# Design review: a helical minibinder for a CBS domain-containing protein

The site on this CBS domain-containing protein from Nitrospinaceae posed a problem of mixed chemistry. Aliphatic and aromatic side chains lay beside lysine, arginine and glutamate, so a binder had to cover a greasy surface while accommodating charges of both signs.

Target sequence: MFEKLKAIKVSTVMTQPVVCSSADTSARDILEKLNSSGFSGMPICEENIVLGIVSEKDIMQLLLQGKSLSSTFASEFMTRDVITADQNCYMLSVVKSFIDNQILRLPITDQGKLVGIITRHDLLKFILDATPEFSLVP

Starting minibinder, 75 residues: SRIRRILRNIKNMIRAAIAEEPTEEAEELLAEVEELQERLENGESERELLDEVIDAILKLVVAMDDQEERRKRSQ

The predicted pose of the binder on its target:
Amino acid sequence: MFEKLKAIKVSTVMTQPVVCSSADTSARDILEKLNSSGFSGMPICEENIVLGIVSEKDIMQLLLQGKSLSSTFASEFMTRDVITADQNCYMLSVVKSFIDNQILRLPITDQGKLVGIITRHDLLKFILDATPEFSLVP
Amino acid sequence: SRIRRILRNIKNMIRAAIAEEPTEEAEELLAEVEELQERLENGESERELLDEVIDAILKLVVAMDDQEERRKRSQ
Repeated sequence: MFEKLKAIKVSTVMTQPVVCSSADTSARDILEKLNSSGFSGMPICEENIVLGIVSEKDIMQLLLQGKSLSSTFASEFMTRDVITADQNCYMLSVVKSFIDNQILRLPITDQGKLVGIITRHDLLKFILDATPEFSLVP
Repeated sequence: SRIRRILRNIKNMIRAAIAEEPTEEAEELLAEVEELQERLENGESERELLDEVIDAILKLVVAMDDQEERRKRSQ
């Protein structure tokens, strides 16, 4: 049933290239990037080293706090305790990481450098394709 | 609907897992899936339920792998 989850590496499933921003990027510019890419969040990086993650929800919280999006920068509001995974991790390990750490998206690295990202919807798509029993009518 | 079919199928898989080895985690997951089915039958949109359905699927994958690994160790 789960042979593909144990045999398929995240590098073959992840989104690449990954859209990211520097810590000095304004919330306004980040929101524009999220809108144009269709993603709800992105990594914050310097020289492809992940420093944090920001999301549309984080930016909406800034607005609710009355902050200016053009003068508030990623370093001020990004989540810094970022869970990442190496591109050679198998998909089962990735699923476990999402559950164990309660995360929405996972940056993928190659020797510590950002190379991709995977989301919960990516996991759903992979699992449904790999395990047709979940969606088939008997 | 596709979500309704997925919920039915994962519920049956959870029941089979409980029949082999009842665990608190599997019993809780069954209750979660049954609640999602009830909410869908009561008119909640599939869009509103999708994130919780994804969570249930991920939990089931981990639970079934854990059960398989325990089965291998008992041989």

Binder helix 1 lay along the target's C-terminal stretch around F134, while helix 3 ran from target R120, past V95 and I99, to F2 and K6. All structures and binding effects here were computed, and would need testing by experiment. Each variant was made from, and compared with, the best design up to that point, called the reference. Substitutions always refer to the binder.

## The target's termini and central hydrophobic surface

The first variant combined M64→S and D66→E. M64 had rested against target M1 and F2, while D66 had no lasting contact. For binding to the target, the pair was predicted to be beneficial, and it became the reference. S64 touched only F2, which binder M13 and L60 now also reached, and E66 remained free. The smaller serine may have let its neighbours settle around F2, although neither substitution was tested alone.

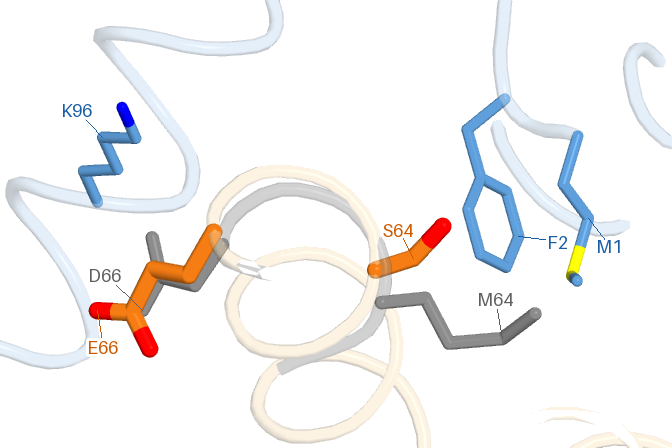
M64→S and D66→E near target M1, F2 and K96, with old side chains gray, new ones orange and target residues blue. Dashes in these pictures mark polar contacts in a single prediction; the text goes by what most predictions agree on, which may be fewer bonds.

Next came M13→E, L60→W and V62→Q. M13 had touched target M1, F2, E133 and F134, L60 had met F2, and V62 had met K96. The resulting binder was predicted to grip far less firmly than the reference. W60 kept F2 and Q62 met target I99, but E13 retained only the F134 packing and sat close to negatively charged E133. Repulsion and lost hydrophobic cover plausibly contributed.

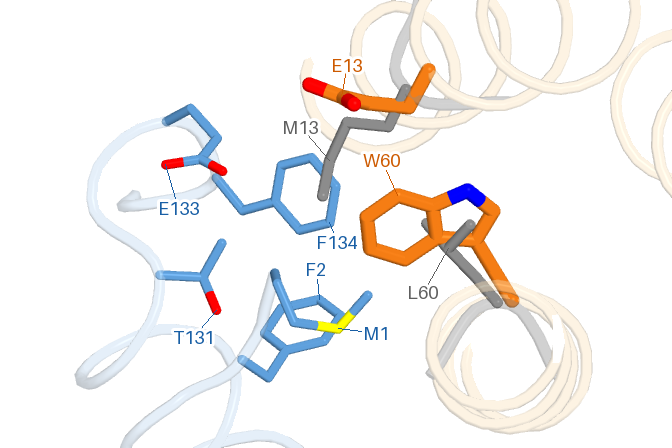
M13→E and L60→W beside target M1, F2, E133 and F134.

I10→A and L58→F changed one residue lying against target F134 and another among target V95, I99 and L123. Versus the reference, this variant was predicted to be the stronger binder, and both substitutions were carried forward. A10 still met F134, while F58 kept the leucine's partners and added target F98, R120 and I127. The broad ring probably filled this hydrophobic hollow more completely, though the alanine may have shared in the gain.

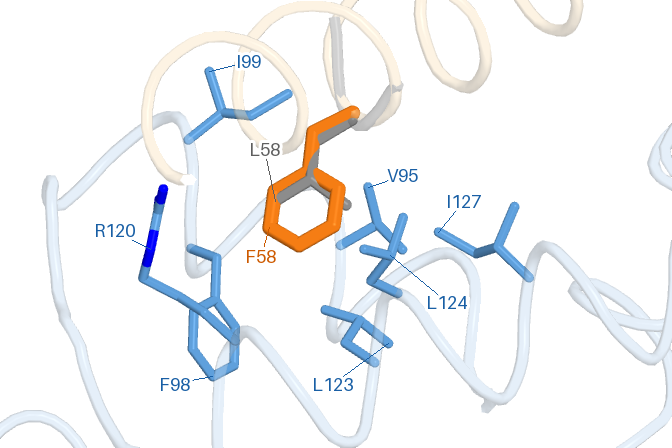
L58→F among target V95, F98, I99, R120, L123 and I127.

R5→K, M13→R and I54→S followed. R5 had touched target L136, M13 had spanned M1, F2, E133 and F134, and I54 had leaned on R120 and L124. Together they left the modelled hold much looser. K5 kept its partner, but R13 met only M1 and F134, S54 scarcely reached the target, and binder D51 lost its salt bridge to target R120. Reduced nonpolar packing at 13 and 54 was a likely cause.

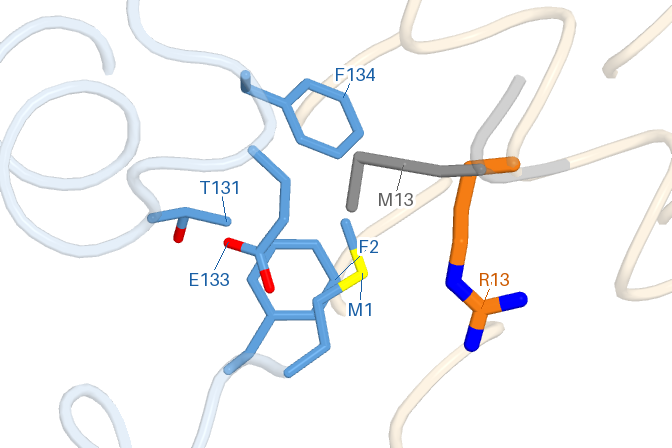
M13→R beside target M1, F2, E133 and F134.

Another variant carried N9→E, I57→M and F58→D. N9 had hydrogen-bonded to the target's E133 backbone and touched F134, I57 had met L124, I127 and F134, and F58 had occupied the hollow. The combination was computed to be severely detrimental. No reliable bound arrangement emerged, so new contacts could not be assigned. The cost of burying aspartate among hydrophobic side chains offered one explanation.

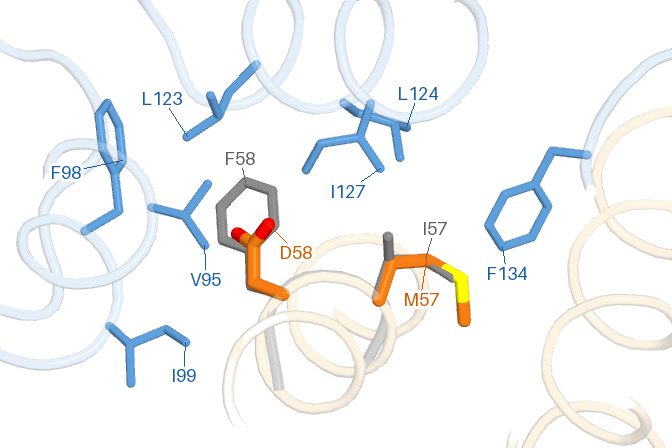
F58→D and I57→M, overlaid on the reference pose, with target V95, F98, I99, I127 and F134.

## Helix 3 and the charges on either side

N9→I, I57→Y and D65→F revisited the asparagine beside target E133 and the isoleucine on L124, I127 and F134, along with an aspartate that had touched target L92 and formed salt bridges with K6 and K96. They yielded a binder expected to grip much less firmly. I9 lost the backbone hydrogen bond, and Y57 gave up L124 while bonding to target T131. F65 lay against K6 and L92 without pairing with either lysine, a loss that new salt bridges from binder E66 and E69 may not have offset.

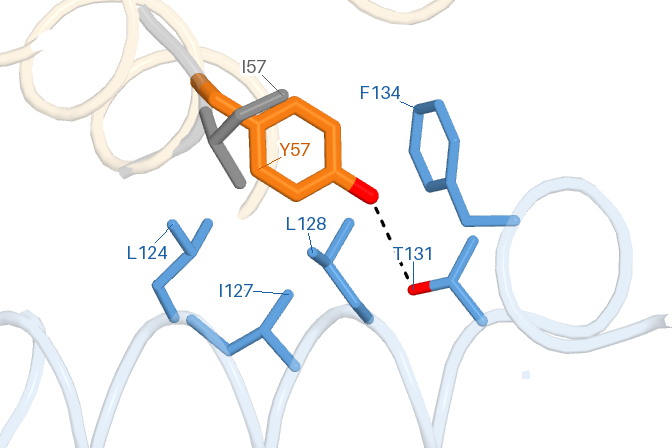
I57→Y among target L124, I127, T131 and F134.

V61→I and D65→W altered that same bridging aspartate and a valine enclosed by target F2, L5, V95 and I127. This variant was predicted to be by far the weaker binder. I61 no longer touched V95, and W65 exchanged both salt bridges for packing against target F2 and K6 while keeping L92. Lost charge pairing, crowding at 61, or both could have been responsible.

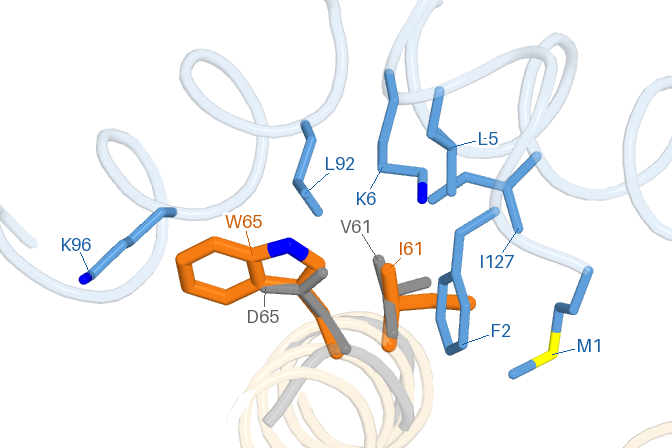
V61→I and D65→W near target F2, L5, K6, L92, K96 and I127.

I54→M, I57→L and S64→A were then combined. I54 had contacted target R120 and L124, I57 had contacted L124, I127 and F134, and S64 had touched F2. They left the computed hold far looser. The new residues kept those partners, except that L57 missed L124, while binder F58 lost target F98, M13 lost E133 and L60 lost F2. Altered side-chain shapes may have shifted how the helices sat.

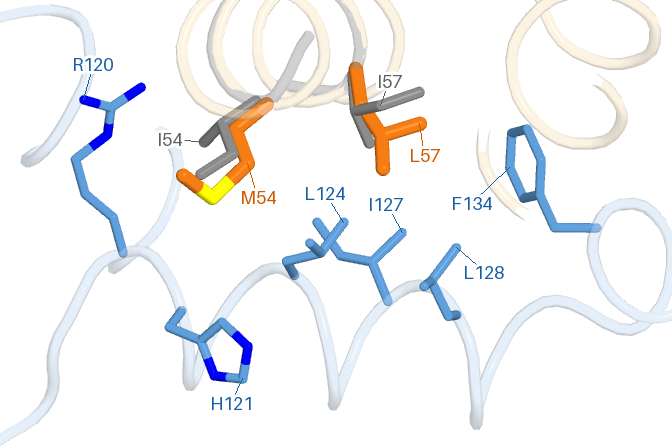
I57→L and I54→M beside target R120, L124, I127 and F134.

N9→G, D55→N and I57→V replaced the asparagine bonded to target E133, an aspartate paired with target R120, and the isoleucine on L124, I127 and F134. For binding, the set was predicted to be about neutral, and the reference stayed. G9 and N55 only grazed the target, whereas V57 kept all the isoleucine's partners and binder L50 gained target H121. This suggested that those two polar interactions were dispensable, and that valine preserved a useful β-branched shape.

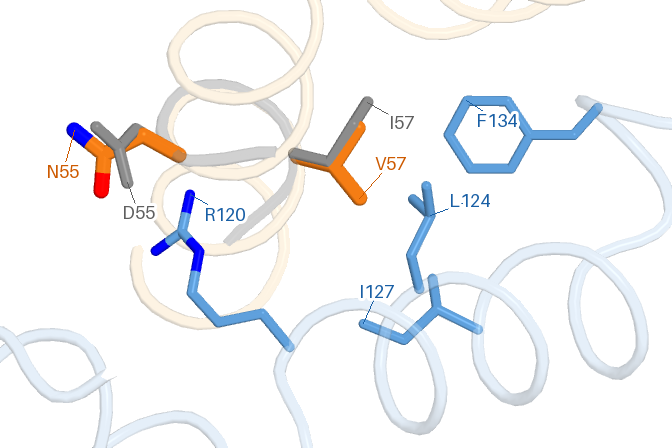
I57→V and D55→N beside target R120, L124, I127 and F134.

V61→I returned, now with L60→A. L60 had touched target F2, and V61 had fitted among F2, L5, V95 and I127. The pair yielded a binder modelled to grip far less firmly. A60 made no lasting contact, I61 again missed V95, and binder I57 again lost I127. The repetition suggested that isoleucine fitted poorly at 61, although it was never tested alone.

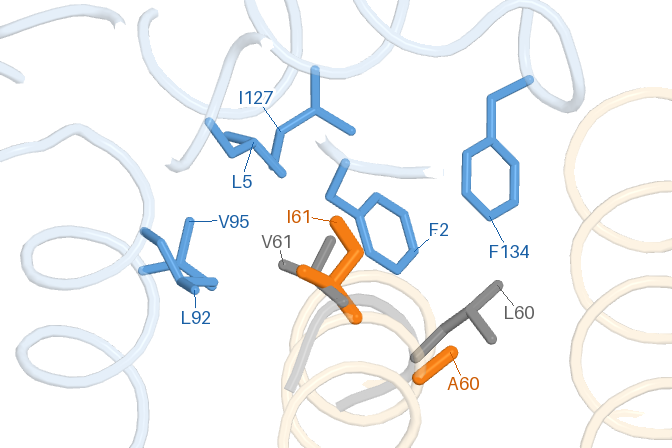
V61→I and L60→A near target F2, L5, V95 and I127.

## Helix 1 and the target's C-terminal stretch

R5→N, Q37→E and E41→A changed an arginine resting on target L136 and two helix 2 residues with no steady target partner. Versus the reference, this variant was expected to be the stronger binder, and it took over that role. None of the new residues held a lasting contact, but binder R8 now hydrogen-bonded to the L136 backbone and lay against target P138, while N9 packed against target E133. The benefit seemed indirect and could not be assigned to one substitution.

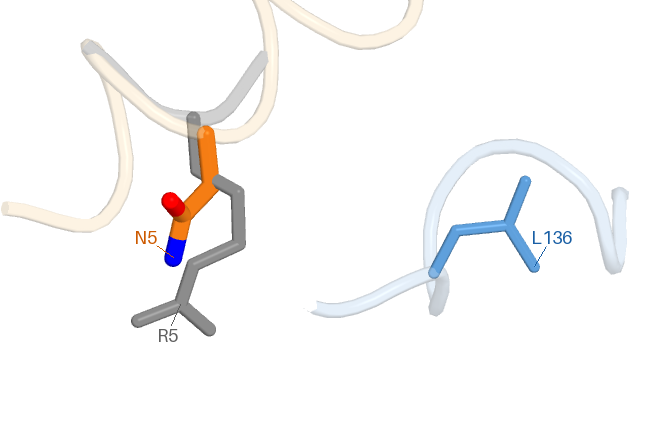
R5→N beside target L136.

M13→V and K59→I replaced a methionine touching target M1, E133 and F134 and a lysine that brushed target I99. They left the predicted hold looser. I59 remained peripheral, V13 missed F134, and binder R8 and N9 lost their hydrogen bonds to the target's L136 backbone. Valine may have lacked the reach to keep helix 1 seated.

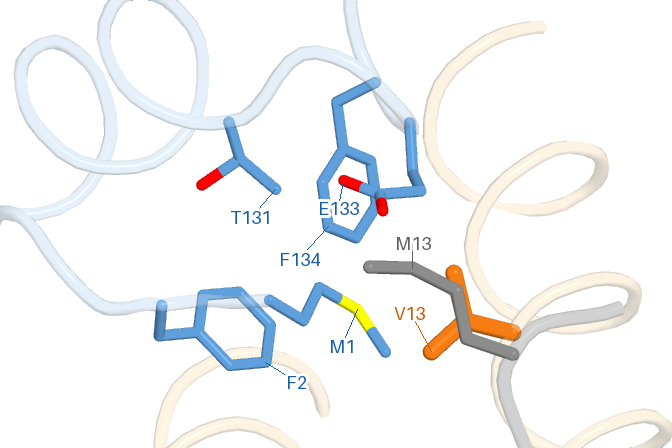
M13→V near target M1, E133 and F134.

N9→A, E38→R and I54→T came next. In this reference, N9 had bonded to the backbone of target E133, F134 and L136, E38 had no steady partner, and I54 had met R120 and L124. The computed effect was roughly neutral, and the variant was not adopted. A9 kept only packing on F134, R38 stayed free, and T54 retained both partners. The asparagine's hydrogen bonds again appeared expendable, and β-branched threonine seemed an adequate stand-in for isoleucine.

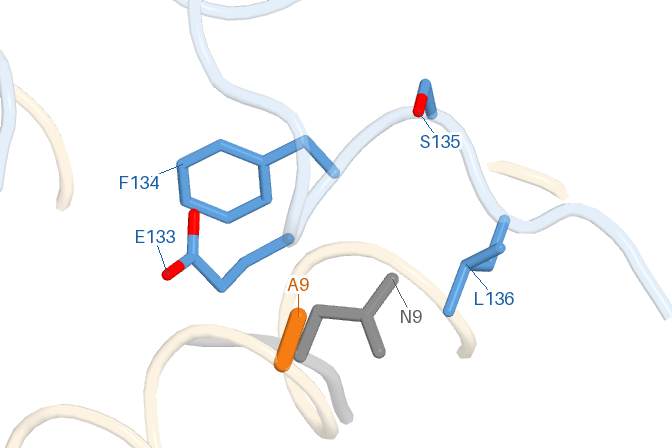
N9→A beside target E133, F134, S135 and L136.

R2→W and N9→Y placed aromatic rings where an arginine had grazed target L128 and the asparagine had made those backbone bonds. This binder was predicted to grip much less firmly. W2 lay against target L124 and L128, and Y9 against E133 and F134, but the backbone bonds from binder positions 8 and 9 vanished and I57 lost target L124. Because the alanine variant had shed those bonds without evident cost, added bulk was the likelier problem.

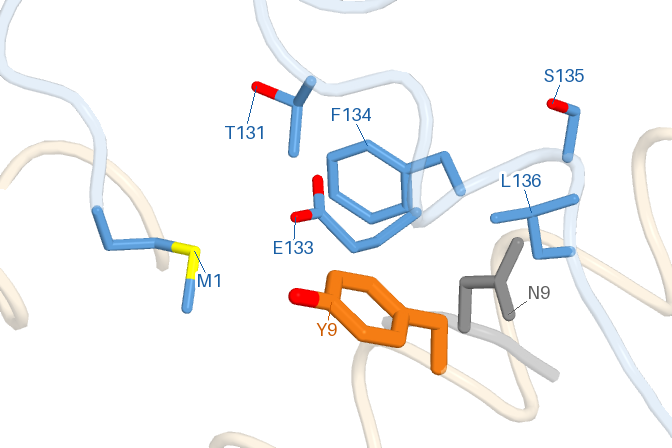
N9→Y near target M1, E133, F134 and L136.

## The contact face of helix 3

D51→E and F58→K changed an aspartate that held target R120 through a salt bridge and a backbone hydrogen bond, and the ring in the hydrophobic hollow. The variant was predicted to be a far weaker binder, and its placement on the target was too uncertain to interpret. As with aspartate earlier, a charge at 58 was the main suspect, with nearby R120 possibly adding repulsion.

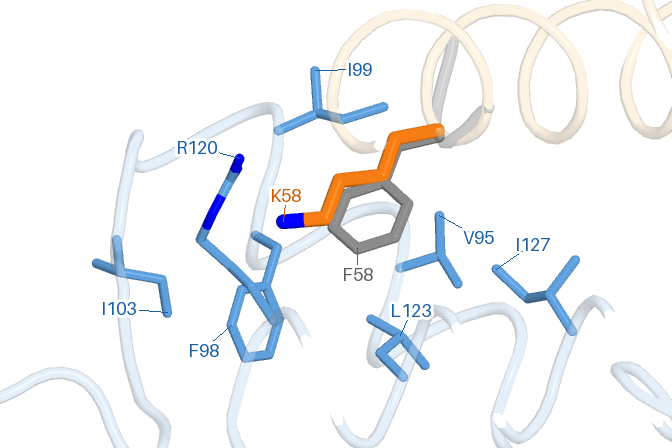
F58→K, overlaid on the reference pose, among target V95, F98, I99, R120 and L123.

D51→N and D65→A removed two negative charges, one paired with target R120 and the other with target K6 and K96. They left the modelled hold much looser. N51 kept the backbone hydrogen bond and A65 still touched target L92, but their salt bridges were gone, and a new one from binder E69 to K6 did not rescue the variant. Charge pairing at one or both positions probably mattered.

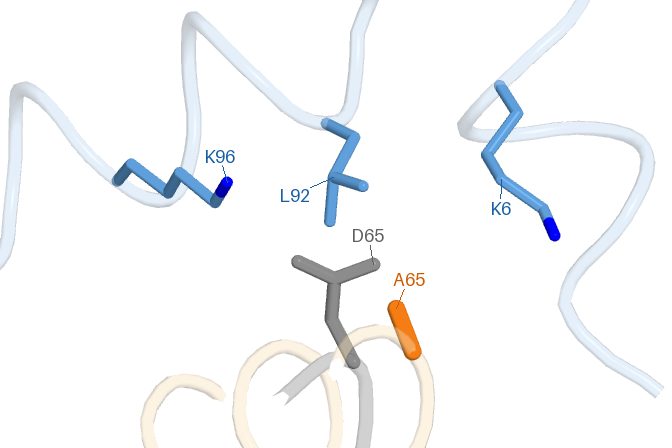
D65→A near target K6, L92 and K96.

V61→N and E68→D replaced the valine among target F2, L5, V95 and I127 and a glutamate that paired with target K6 while lying near E3. The pair was predicted to be strongly detrimental, and no dependable binding geometry was found. A polar amide in the valine's nonpolar surroundings was the likelier cause, although shortening the acid could have contributed.

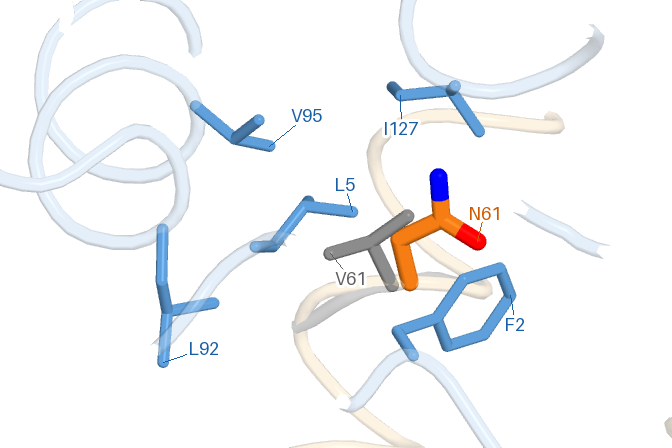
V61→N, overlaid on the reference pose, among target F2, L5, V95 and I127.

## The interface as a whole

The best design carried R5→N, I10→A, Q37→E, E41→A, L58→F, M64→S and D66→E, and was predicted to bind far better than the start.

Final sequence: SRIRNILRNAKNMIRAAIAEEPTEEAEELLAEVEELEERLANGESERELLDEVIDAIFKLVVASDEQEERRKRSQ

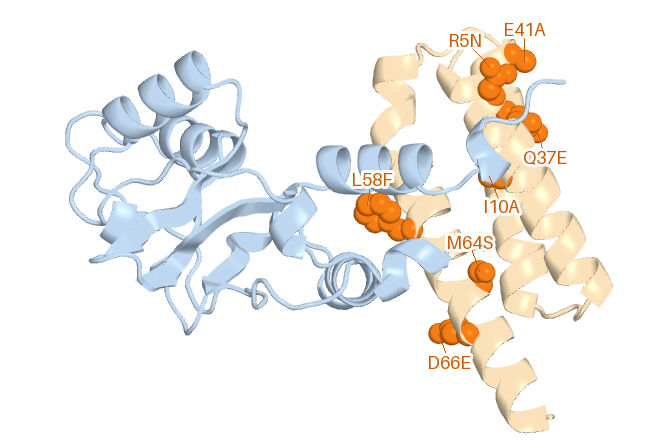
The final complex, with the target pale blue, the binder pale orange and side chains that differ from the start as orange spheres.

Since substitutions always came in groups, preferences at single positions remained inferences. The predictions favored a closely fitted hydrophobic core on helix 3: phenylalanine at 58 against target V95, F98, I99 and L123, valine at 61, and β-branched residues at 54 and 57. On either side they favored acids, with binder D51 facing target R120 and D65 between target K6 and K96, while the charge at 55 seemed optional. Elsewhere, the preferred designs kept a long, nonpolar methionine at 13 against target M1 and F134, asparagine or something smaller at 9, and leucine at 60 and serine at 64 beside target F2.

The predictions argued against charge at 13 or 58, bulk at 9, a larger or polar residue at 61, and trading the salt bridges of D65 for hydrophobic contact.